User: My target is the ribonuclease VapC from Thermaceae: MEIPDLNVWFALLVPEHPFHSQALRYWEEAEDPALVRVTALGLLRLLTNPTAMDGKPLTVAEAWRVYRELRVASGVPLREEPPELEKVLEGFLSGVTPRLWTDAYLAAFALAGGYRLVSFDRDFLRFPGVPLKLLVP

My starting design is an 85-residue minibinder: MRRWERIFRNQKAFVRRFLAELRRRRNGGGDDGDDRLDSVFFGLLAVFPRLLLRLIRRAKDDDERRQLIRSYRELIRLIREVLAV

The two are predicted to dock like this:
């Protein structure tokens, strides 16, 4: 079971993204990919963000449509937070800077839940013991 | 109903809605400003069939594999109608 991070989902959904092809190749071989709530919210924020969308963001209603199609037509579940998440997250604190709180949360989610985290970002290697699949840009 | 059958039904429904929206805009002749949403939706047409292909490759029951193959062909046919608009 796998949990792609925000940028993998964003690259998959936005054809103009420079890593779109790599995200599609991952998708072909994905092992039960799932969303985490924080990632789903981040995706909605990126799709409505002018900078992230090169000046052409979706409206809120349009982003919601895209998210719902991902959930219902792609069969992507939303995984509940593992009970041990905060205990695992305490073990990651030395690697956390203010900008990395969401990354540390997602890494703890994966480790505590027994999921493989999927990302383009090598910075996830700073969180020890996380099962990680690095995609090549 | 099996989980993949619900997913496939939802994929068909999405493709049919998108097709209807594109045909309406072509018949109306206007620029409606949906270019980014259309780009994302066209991208989903690449995403959806890959799920069924993955299921076909992993199917261990011959009857289920045949059903998945028929569903995949139906989905591709609908997608081709979208691309022809």
């Amino acid at each position: 079971m796998e949990i792609p991070d925000l940028n993998v989902w964003f690259a998959l959904l936005v054809p103009e993204h420079p890593f779109h092809s790599q995200a599609l190749r991952y998708w072909e071989e994905a092992e039960d990919p799932a969303l985490v709530r924080v990632t789903a919210l981040g995706l909605l924020r990126l799709l409505t963000n002018p900078t992230a969308m090169d000046g052409k963001p979706l409206t809120v209603a349009e982003a919601w449509r895209v998210y719902r199609e991902l959930r219902v037509a792609s069969g992507v579940p939303l995984r509940e937070e593992p009970p041990e998440l905060e205990k695992v997250l305490e073990g990651f604190l030395s690697g956390v800077t203010p900008r990395l709180w969401t990354d540390a949360y997602l890494a703890a989610f994966a480790l505590a839940g027994g999921y493989r985290l999927v990302s383009f970002d090598r910075d996830f290697l700073r969180f020890p013991g996380v099962p990680l699949k690095l995609l090549v840009p | 109903m099996r989980r993949w059958e619900r997913i496939f039904r939802n994929q068909k429904a999405f493709v049919r809605r998108f097709l209807a929206e594109l045909r309406r805009r072509r018949n109306g002749g206007g620029d409606d400003g949906d270019d980014r949403l259309d780009s994302v939706f066209f991208g989903l047409l690449a995403v959806f069939p890959r799920l069924l292909l993955r299921l076909i490759r992993r199917a261990k029951d011959d009857d289920e594999r045949r059903q998945l193959i028929r569903s995949y062909r139906e989905l591709i046919r609908l997608i081709r109608e979208v691309l022809a608009v």

How does it sit?

Expert: Its first helix lies against target residues Arg65 to Gly75. Its second runs from target Glu16 and Leu58, past Leu12 and Trp27, to the acidic Glu28 and Glu29. All structures and outcomes here come from computation, not measurement. Each mutant is compared with the baseline, the best design so far.

User: Binder Ser39 hydrogen-bonds to target Glu16, and binder Ala46 rests on target Leu24. Does S39D+A46M lose or gain affinity?

Expert: It loses a great deal of predicted affinity. Asp39 puts a negative charge beside target Glu16, and Met46 finds no stable contact. Repulsion is a plausible cause, though either mutation could be responsible.

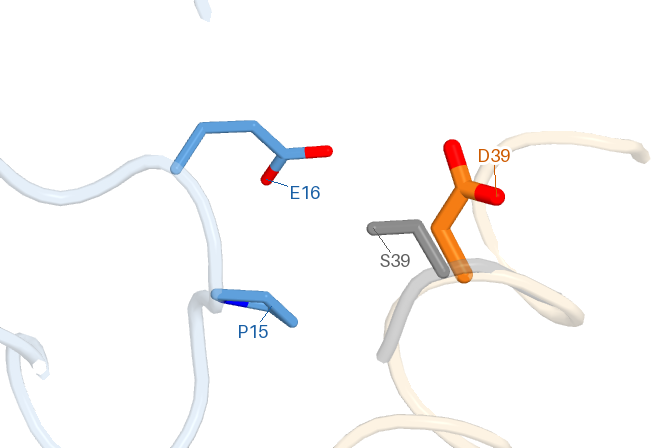
S39D near target Pro15 and Glu16, with the old side chain gray, the new one orange and target residues blue. The close-ups each come from a single predicted structure, whose polar contacts are dashed; the description keeps to bonds found in a majority of the models.

User: Binder Asn10 touches target Val72 and Ala73, bonding to the former's backbone, while binder Phe14 lies on target Glu69. Should I expect N10F+F14R to boost binding?

Expert: No, expect a steep decline. The mutant cannot be placed reliably on the target, so there are no new contacts to explain why.

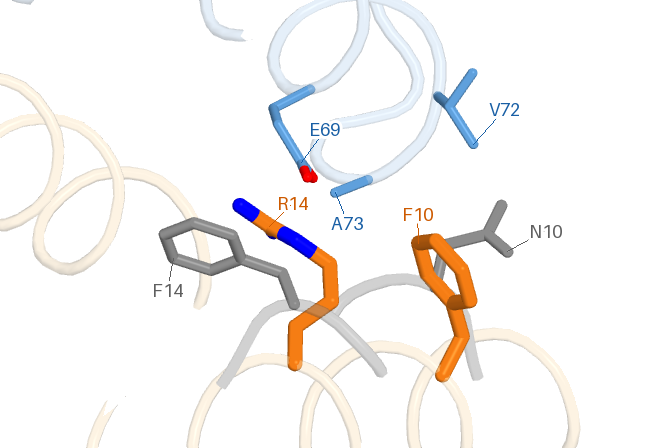
N10F+F14R with target Glu69, Val72 and Ala73.

User: Binder Phe48 meets target Ala73 and Ser74, and binder Arg57 bonds to target Glu28's backbone and pairs with Glu29. Would you expect F48Q+R57S to loosen the hold?

Expert: Yes, the predicted hold loosens. Gln48 only grazes its neighbors and Ser57 has no lasting partner. Lost packing and the lost salt bridge may both matter.

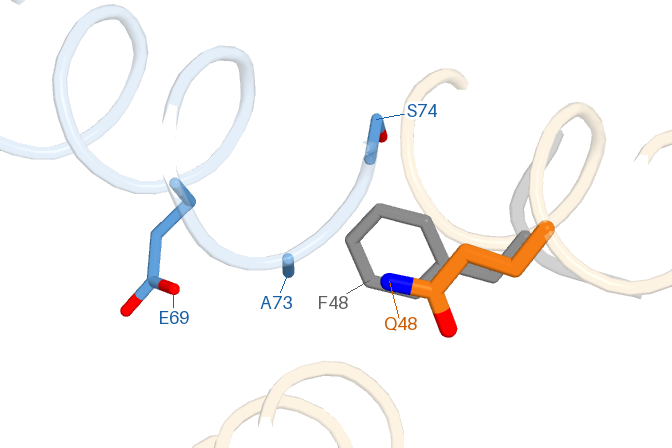
F48Q with target Glu69, Ala73 and Ser74.

User: Binder Gly43 brushes target Pro15, while binder Val47 sits against target Leu12 and Trp27. Which way does G43S+V47I shift affinity?

Expert: Upward; predicted affinity rises, and this becomes the baseline. Ser43 contacts target Leu13 and Pro15 and hydrogen-bonds to Leu13's backbone. Ile47 keeps valine's contacts, and binder Leu44 now reaches target Leu13. The fit seems snugger, though neither mutation can be credited alone.

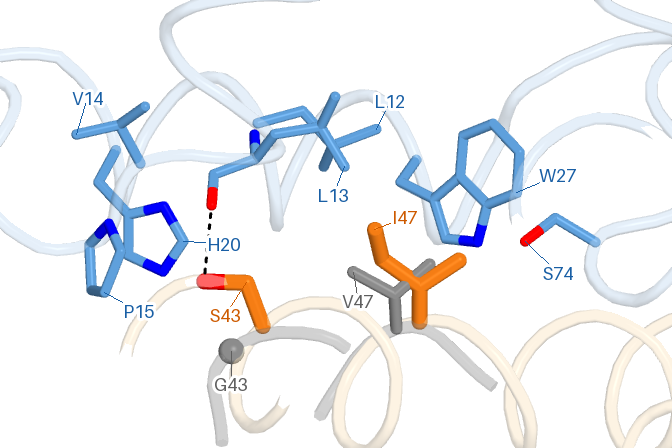
G43S+V47I with target Leu12, Leu13, Pro15 and Trp27.

User: Binder Gln11 leans on target Ala73 and bonds to its backbone. Should Q11M be considered a gain-of-binding mutant?

Expert: No, predicted binding is about the same, so the baseline stays. Met11 loses the bond and scarcely reaches target Ala73, but gains elsewhere, including a salt bridge from binder Arg36 to target Glu16, may compensate.

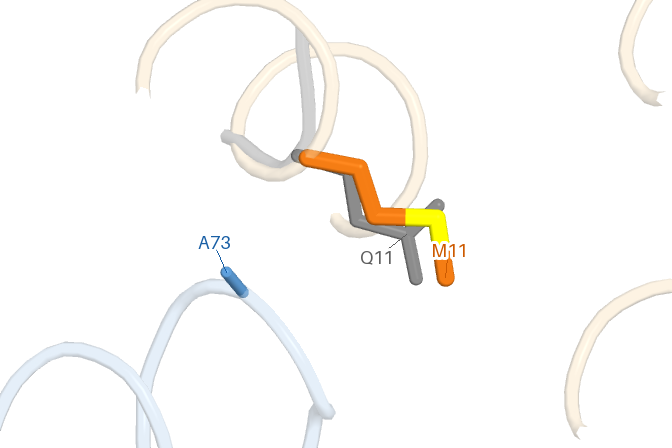
Q11M with target Ala73.

User: Binder Leu37 nestles against target Leu58 and Glu62. Does L37G lose or gain affinity?

Expert: It loses predicted affinity. Glycine hardly reaches either residue, which suggests that leucine's bulk is useful. Glycine also tends to destabilize helices.

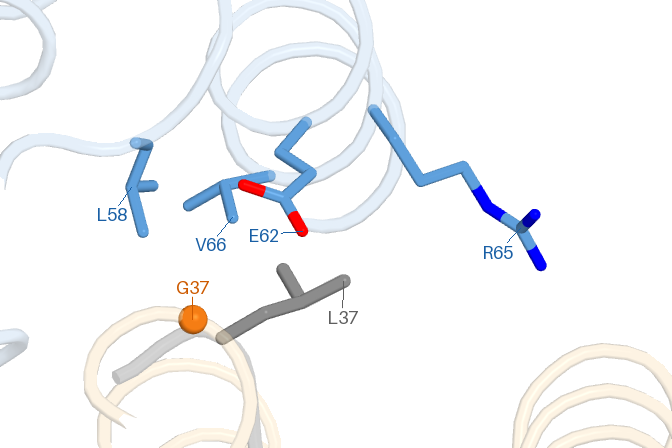
L37G with target Leu58, Glu62, Arg65 and Val66.

User: Should I expect L37F, at that same contact with target Leu58 and Glu62, to boost binding?

Expert: No, expect a large decline. Phe37 keeps both partners and adds target Arg65, so the contacts don't explain it. Perhaps the rigid ring fits less comfortably than leucine.

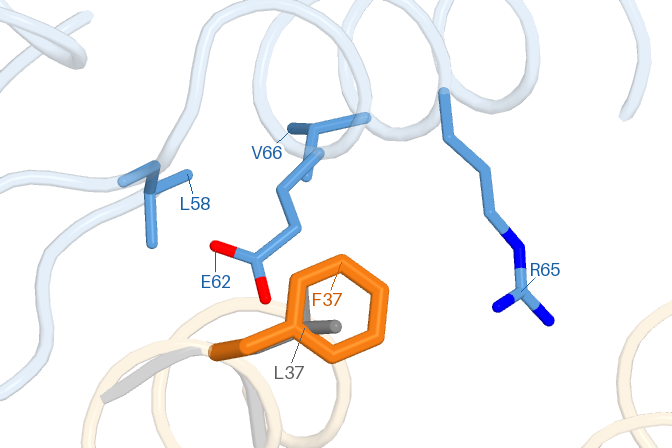
L37F with target Leu58, Glu62, Arg65 and Val66.

User: Binder Leu44 touches target Leu13. Would you expect L44V to loosen the hold?

Expert: Yes, the modelled hold loosens sharply. Val44 merely skims target Leu13, Val66 and Glu69, and is probably too short to fill the space between them.

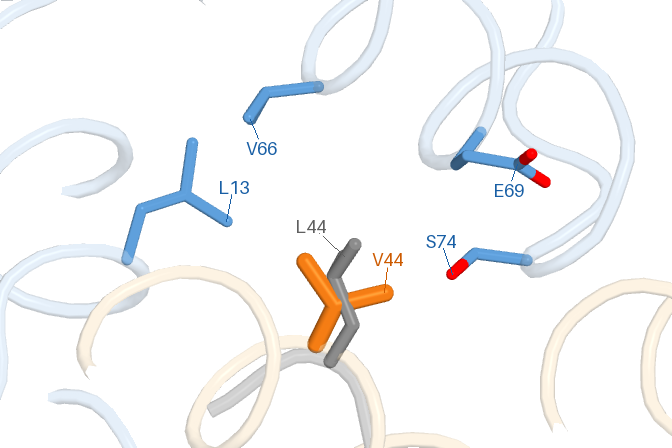
L44V with target Leu13, Val66, Glu69 and Ser74.

User: L44R replaces that same leucine beside target Leu13. Predict the direction in which affinity shifts.

Expert: Downward; predicted affinity drops a long way. Arg44 forms a salt bridge with target Glu69 and a hydrogen bond with Ser74, while binder Arg17 loses its own bridge to that glutamate. Putting a charge in this partly hydrophobic spot may cost more than it returns.

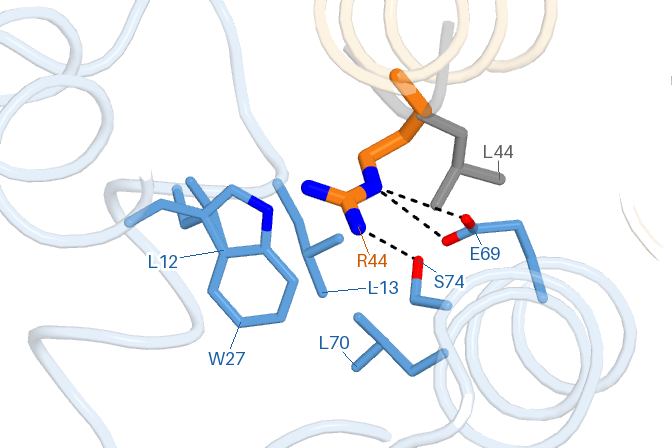
L44R with target Leu13, Glu69, Leu70 and Ser74.

User: Binder Ser39 now touches target Pro15 as well as bonding to Glu16, and binder Ile47 sits on target Leu12 and Trp27. Is S39T+I47F a gain-of-binding mutant?

Expert: No, it loses heavily in predicted binding. Thr39 drops the hydrogen bond, while Phe47 extends to target Leu13 and Leu70. The missing bond, crowding by the ring, or both could be responsible.

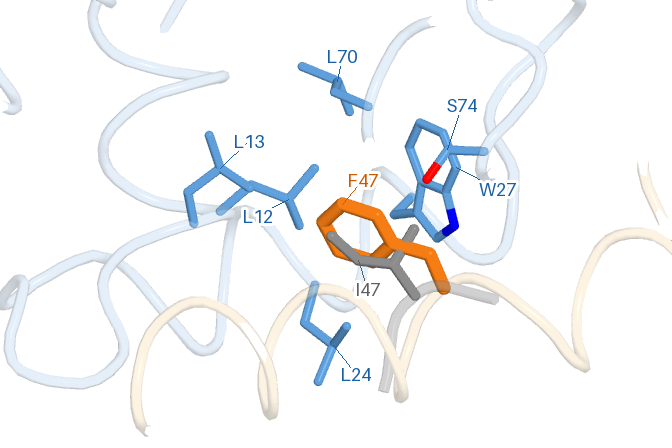
I47F with target Leu12, Leu13, Trp27 and Leu70.

User: Q11D replaces the binder glutamine bonded to target Ala73's backbone. Does it lose or gain affinity?

Expert: It suffers a large predicted loss. Asp11 makes only glancing contact with target Ala73 and Ser74. Methionine loses the same bond harmlessly, so the likelier problem is a negative charge near backbone oxygens.

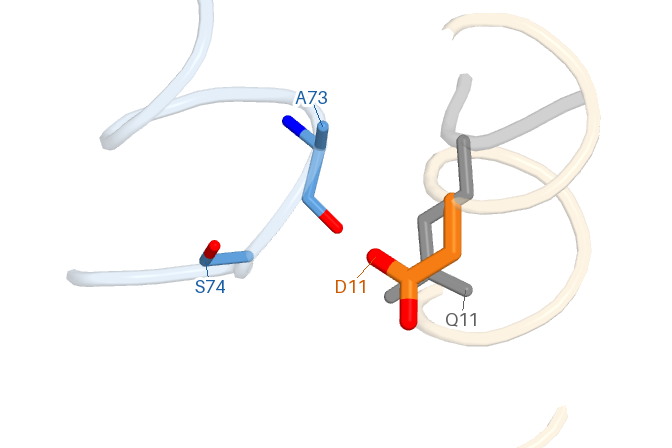
Q11D with target Ala73 and Ser74.

User: Asp34, in the binder's loop, has no stable target contact. Should I expect D34E to boost binding?

Expert: No, expect essentially no change, and the baseline stays. Glu34 finds no partner either, which fits a swap that preserves charge in a probably flexible loop.

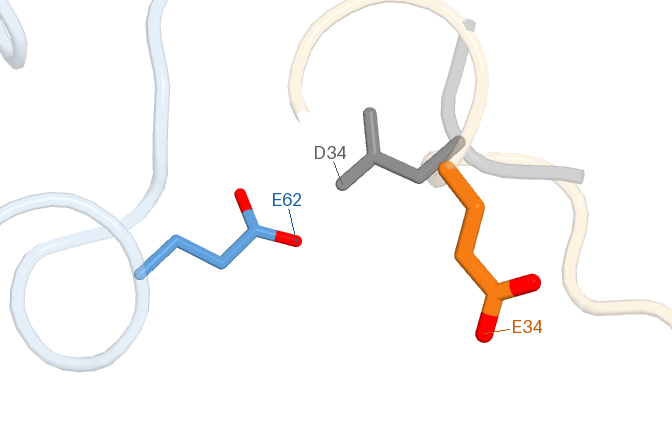
D34E with target Glu62.

User: In the baseline, binder Ala46 only brushes target Leu24. Would you expect A46D to loosen the hold?

Expert: No, the predicted hold tightens, and this becomes the baseline. Asp46 still only brushes target Leu24, so its own contacts offer no explanation. The effect may be indirect: binder Arg36 gains a salt bridge to target Glu16 and a bond to Lys56's backbone, while binder Leu44 moves from target Leu13 to Glu69.

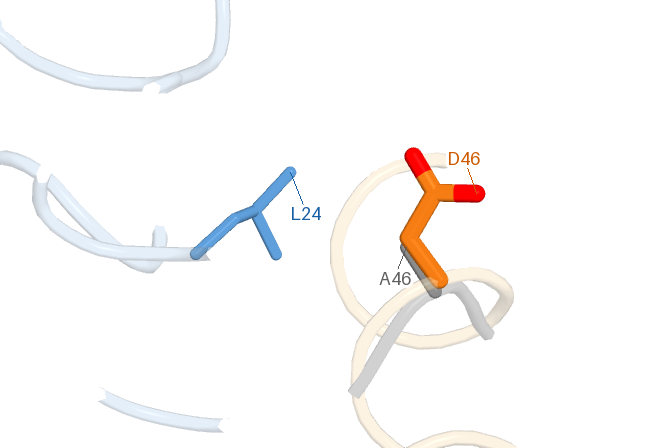
A46D with target Leu24.

User: Binder Asp38 has no regular target partner, and its neighbor Ser39 bonds to target Glu16. Which way does D38I+S39A shift affinity?

Expert: Downward; predicted affinity drops. Ile38 stays unengaged, and Ala39 touches target Pro15 but cannot bond to Glu16. Every mutant replacing binder Ser39 so far loses that bond and fares worse, suggesting it matters, though each carries a second mutation.

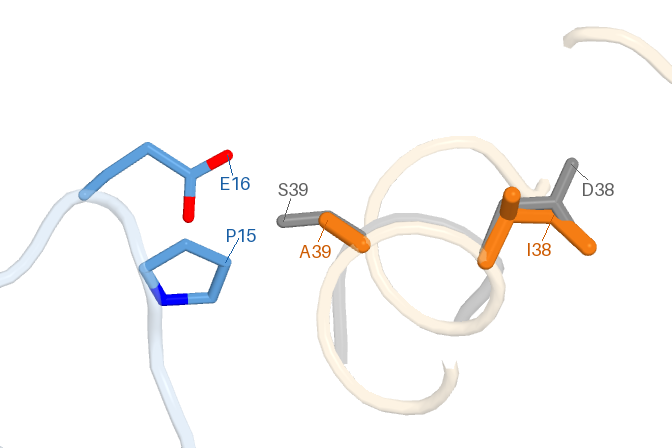
D38I+S39A with target Pro15 and Glu16.

User: Binder Arg50 lies across target Leu24, Trp27 and Glu28, forming a salt bridge with the glutamate. Should R50L be considered a gain-of-binding mutant?

Expert: No, it loses predicted binding. Leu50 still touches target Trp27 and Glu28 but gives up Leu24 and the bridge. Arginine's reach and charge probably both suit this acidic edge.

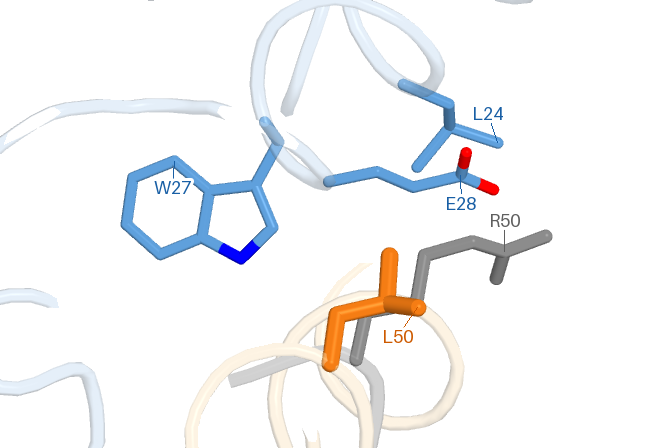
R50L with target Leu24, Trp27 and Glu28.

User: Binder Arg36 pairs with target Glu16, bonds to the backbones of Met53 and Lys56, and touches Leu58. Does R36S+R50L, which also removes the bridge to target Glu28, lose or gain affinity?

Expert: It loses a great deal of predicted affinity. Ser36 holds nothing steadily, and the binder shifts, bringing Leu50 to target Glu69 and Ser74. The loss exceeds that of R50L alone, suggesting Arg36 anchors the binder.

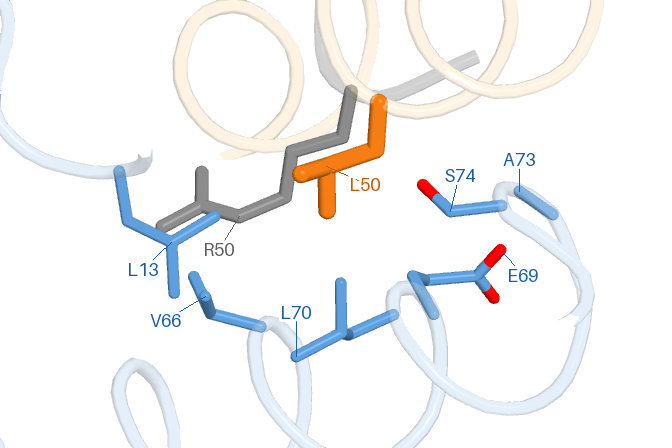
R50L with target Glu69, Leu70, Ala73 and Ser74, the old binder laid onto the new pose.

User: Binder Asn10 bonds to target Val72's backbone, and binder Arg54 to the backbones of target Trp27 and Ala30. Would you expect N10M+R54E to loosen the hold?

Expert: Yes, the computed hold loosens. Met10 rests on target Val72 and Ala73 without the bond, and Glu54 scarcely reaches target Ala30. Lost hydrogen bonds and an acid facing an acidic stretch may both contribute.

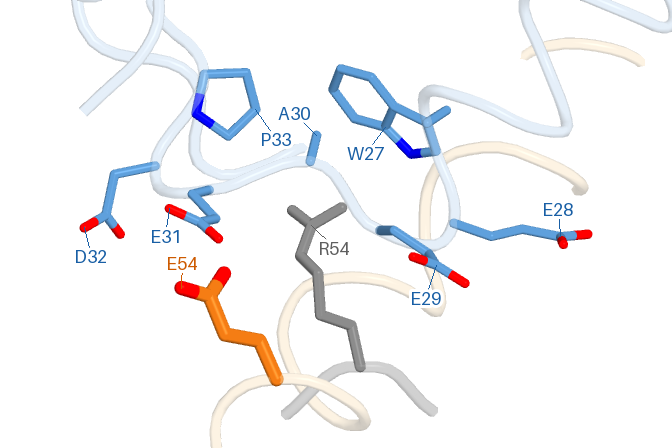
R54E with target residues Trp27 through Pro33.

User: Binder Val40 sits against target Val66. Predict the direction in which V40I shifts affinity.

Expert: Neither direction; predicted affinity is about unchanged, and the baseline stays. Ile40 adds target Val14 and Leu58, but binder Phe41 loses target Val66 and binder Arg36 loses a backbone bond, so the changes may cancel.

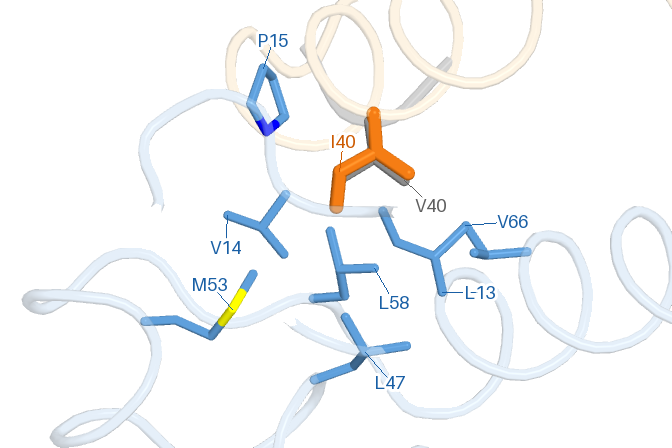
V40I with target Val14, Leu58 and Val66.

User: Which design is best overall?

Expert: The one carrying G43S+V47I+A46D, predicted to bind far better than the start, with a confidently modelled interface: MRRWERIFRNQKAFVRRFLAELRRRRNGGGDDGDDRLDSVFFSLLDIFPRLLLRLIRRAKDDDERRQLIRSYRELIRLIREVLAV

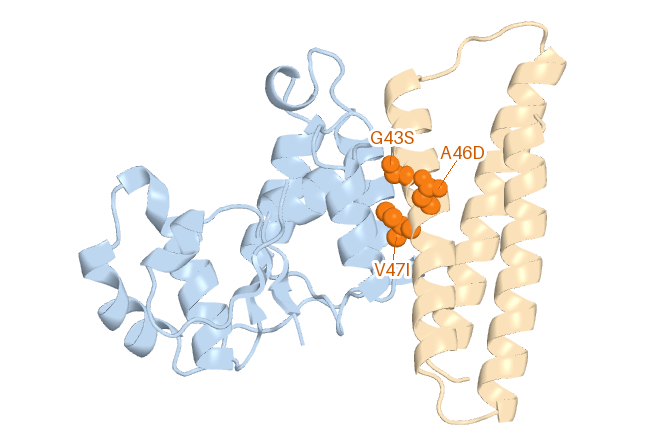
The final complex, with the target pale blue, the binder pale orange and the side chains of G43S+V47I+A46D as orange spheres.

User: What does this target want from a binder?

Expert: The predictions favor a second helix with an aliphatic center: leucine at binder positions 37 and 44, valine or isoleucine at 40, and Ile47 against target Leu12 and Trp27, together with a small hydrogen-bond donor, Ser43, at target Leu13's backbone.

Around that center they favor polar anchors: binder Arg36 and probably Ser39 near target Glu16, and binder Arg50, probably with Arg54 and Arg57, along target Glu28 and Glu29. Aspartate is favored at binder position 46, for no clear local reason. Binder Asn10, Phe14 and Phe48 seem worth keeping, though that evidence comes from paired mutations.

In the binder, they disfavor glycine or phenylalanine at 37, valine or arginine at 44, aspartate at 11 and probably 39, and removing the arginines that face the target's acidic patches.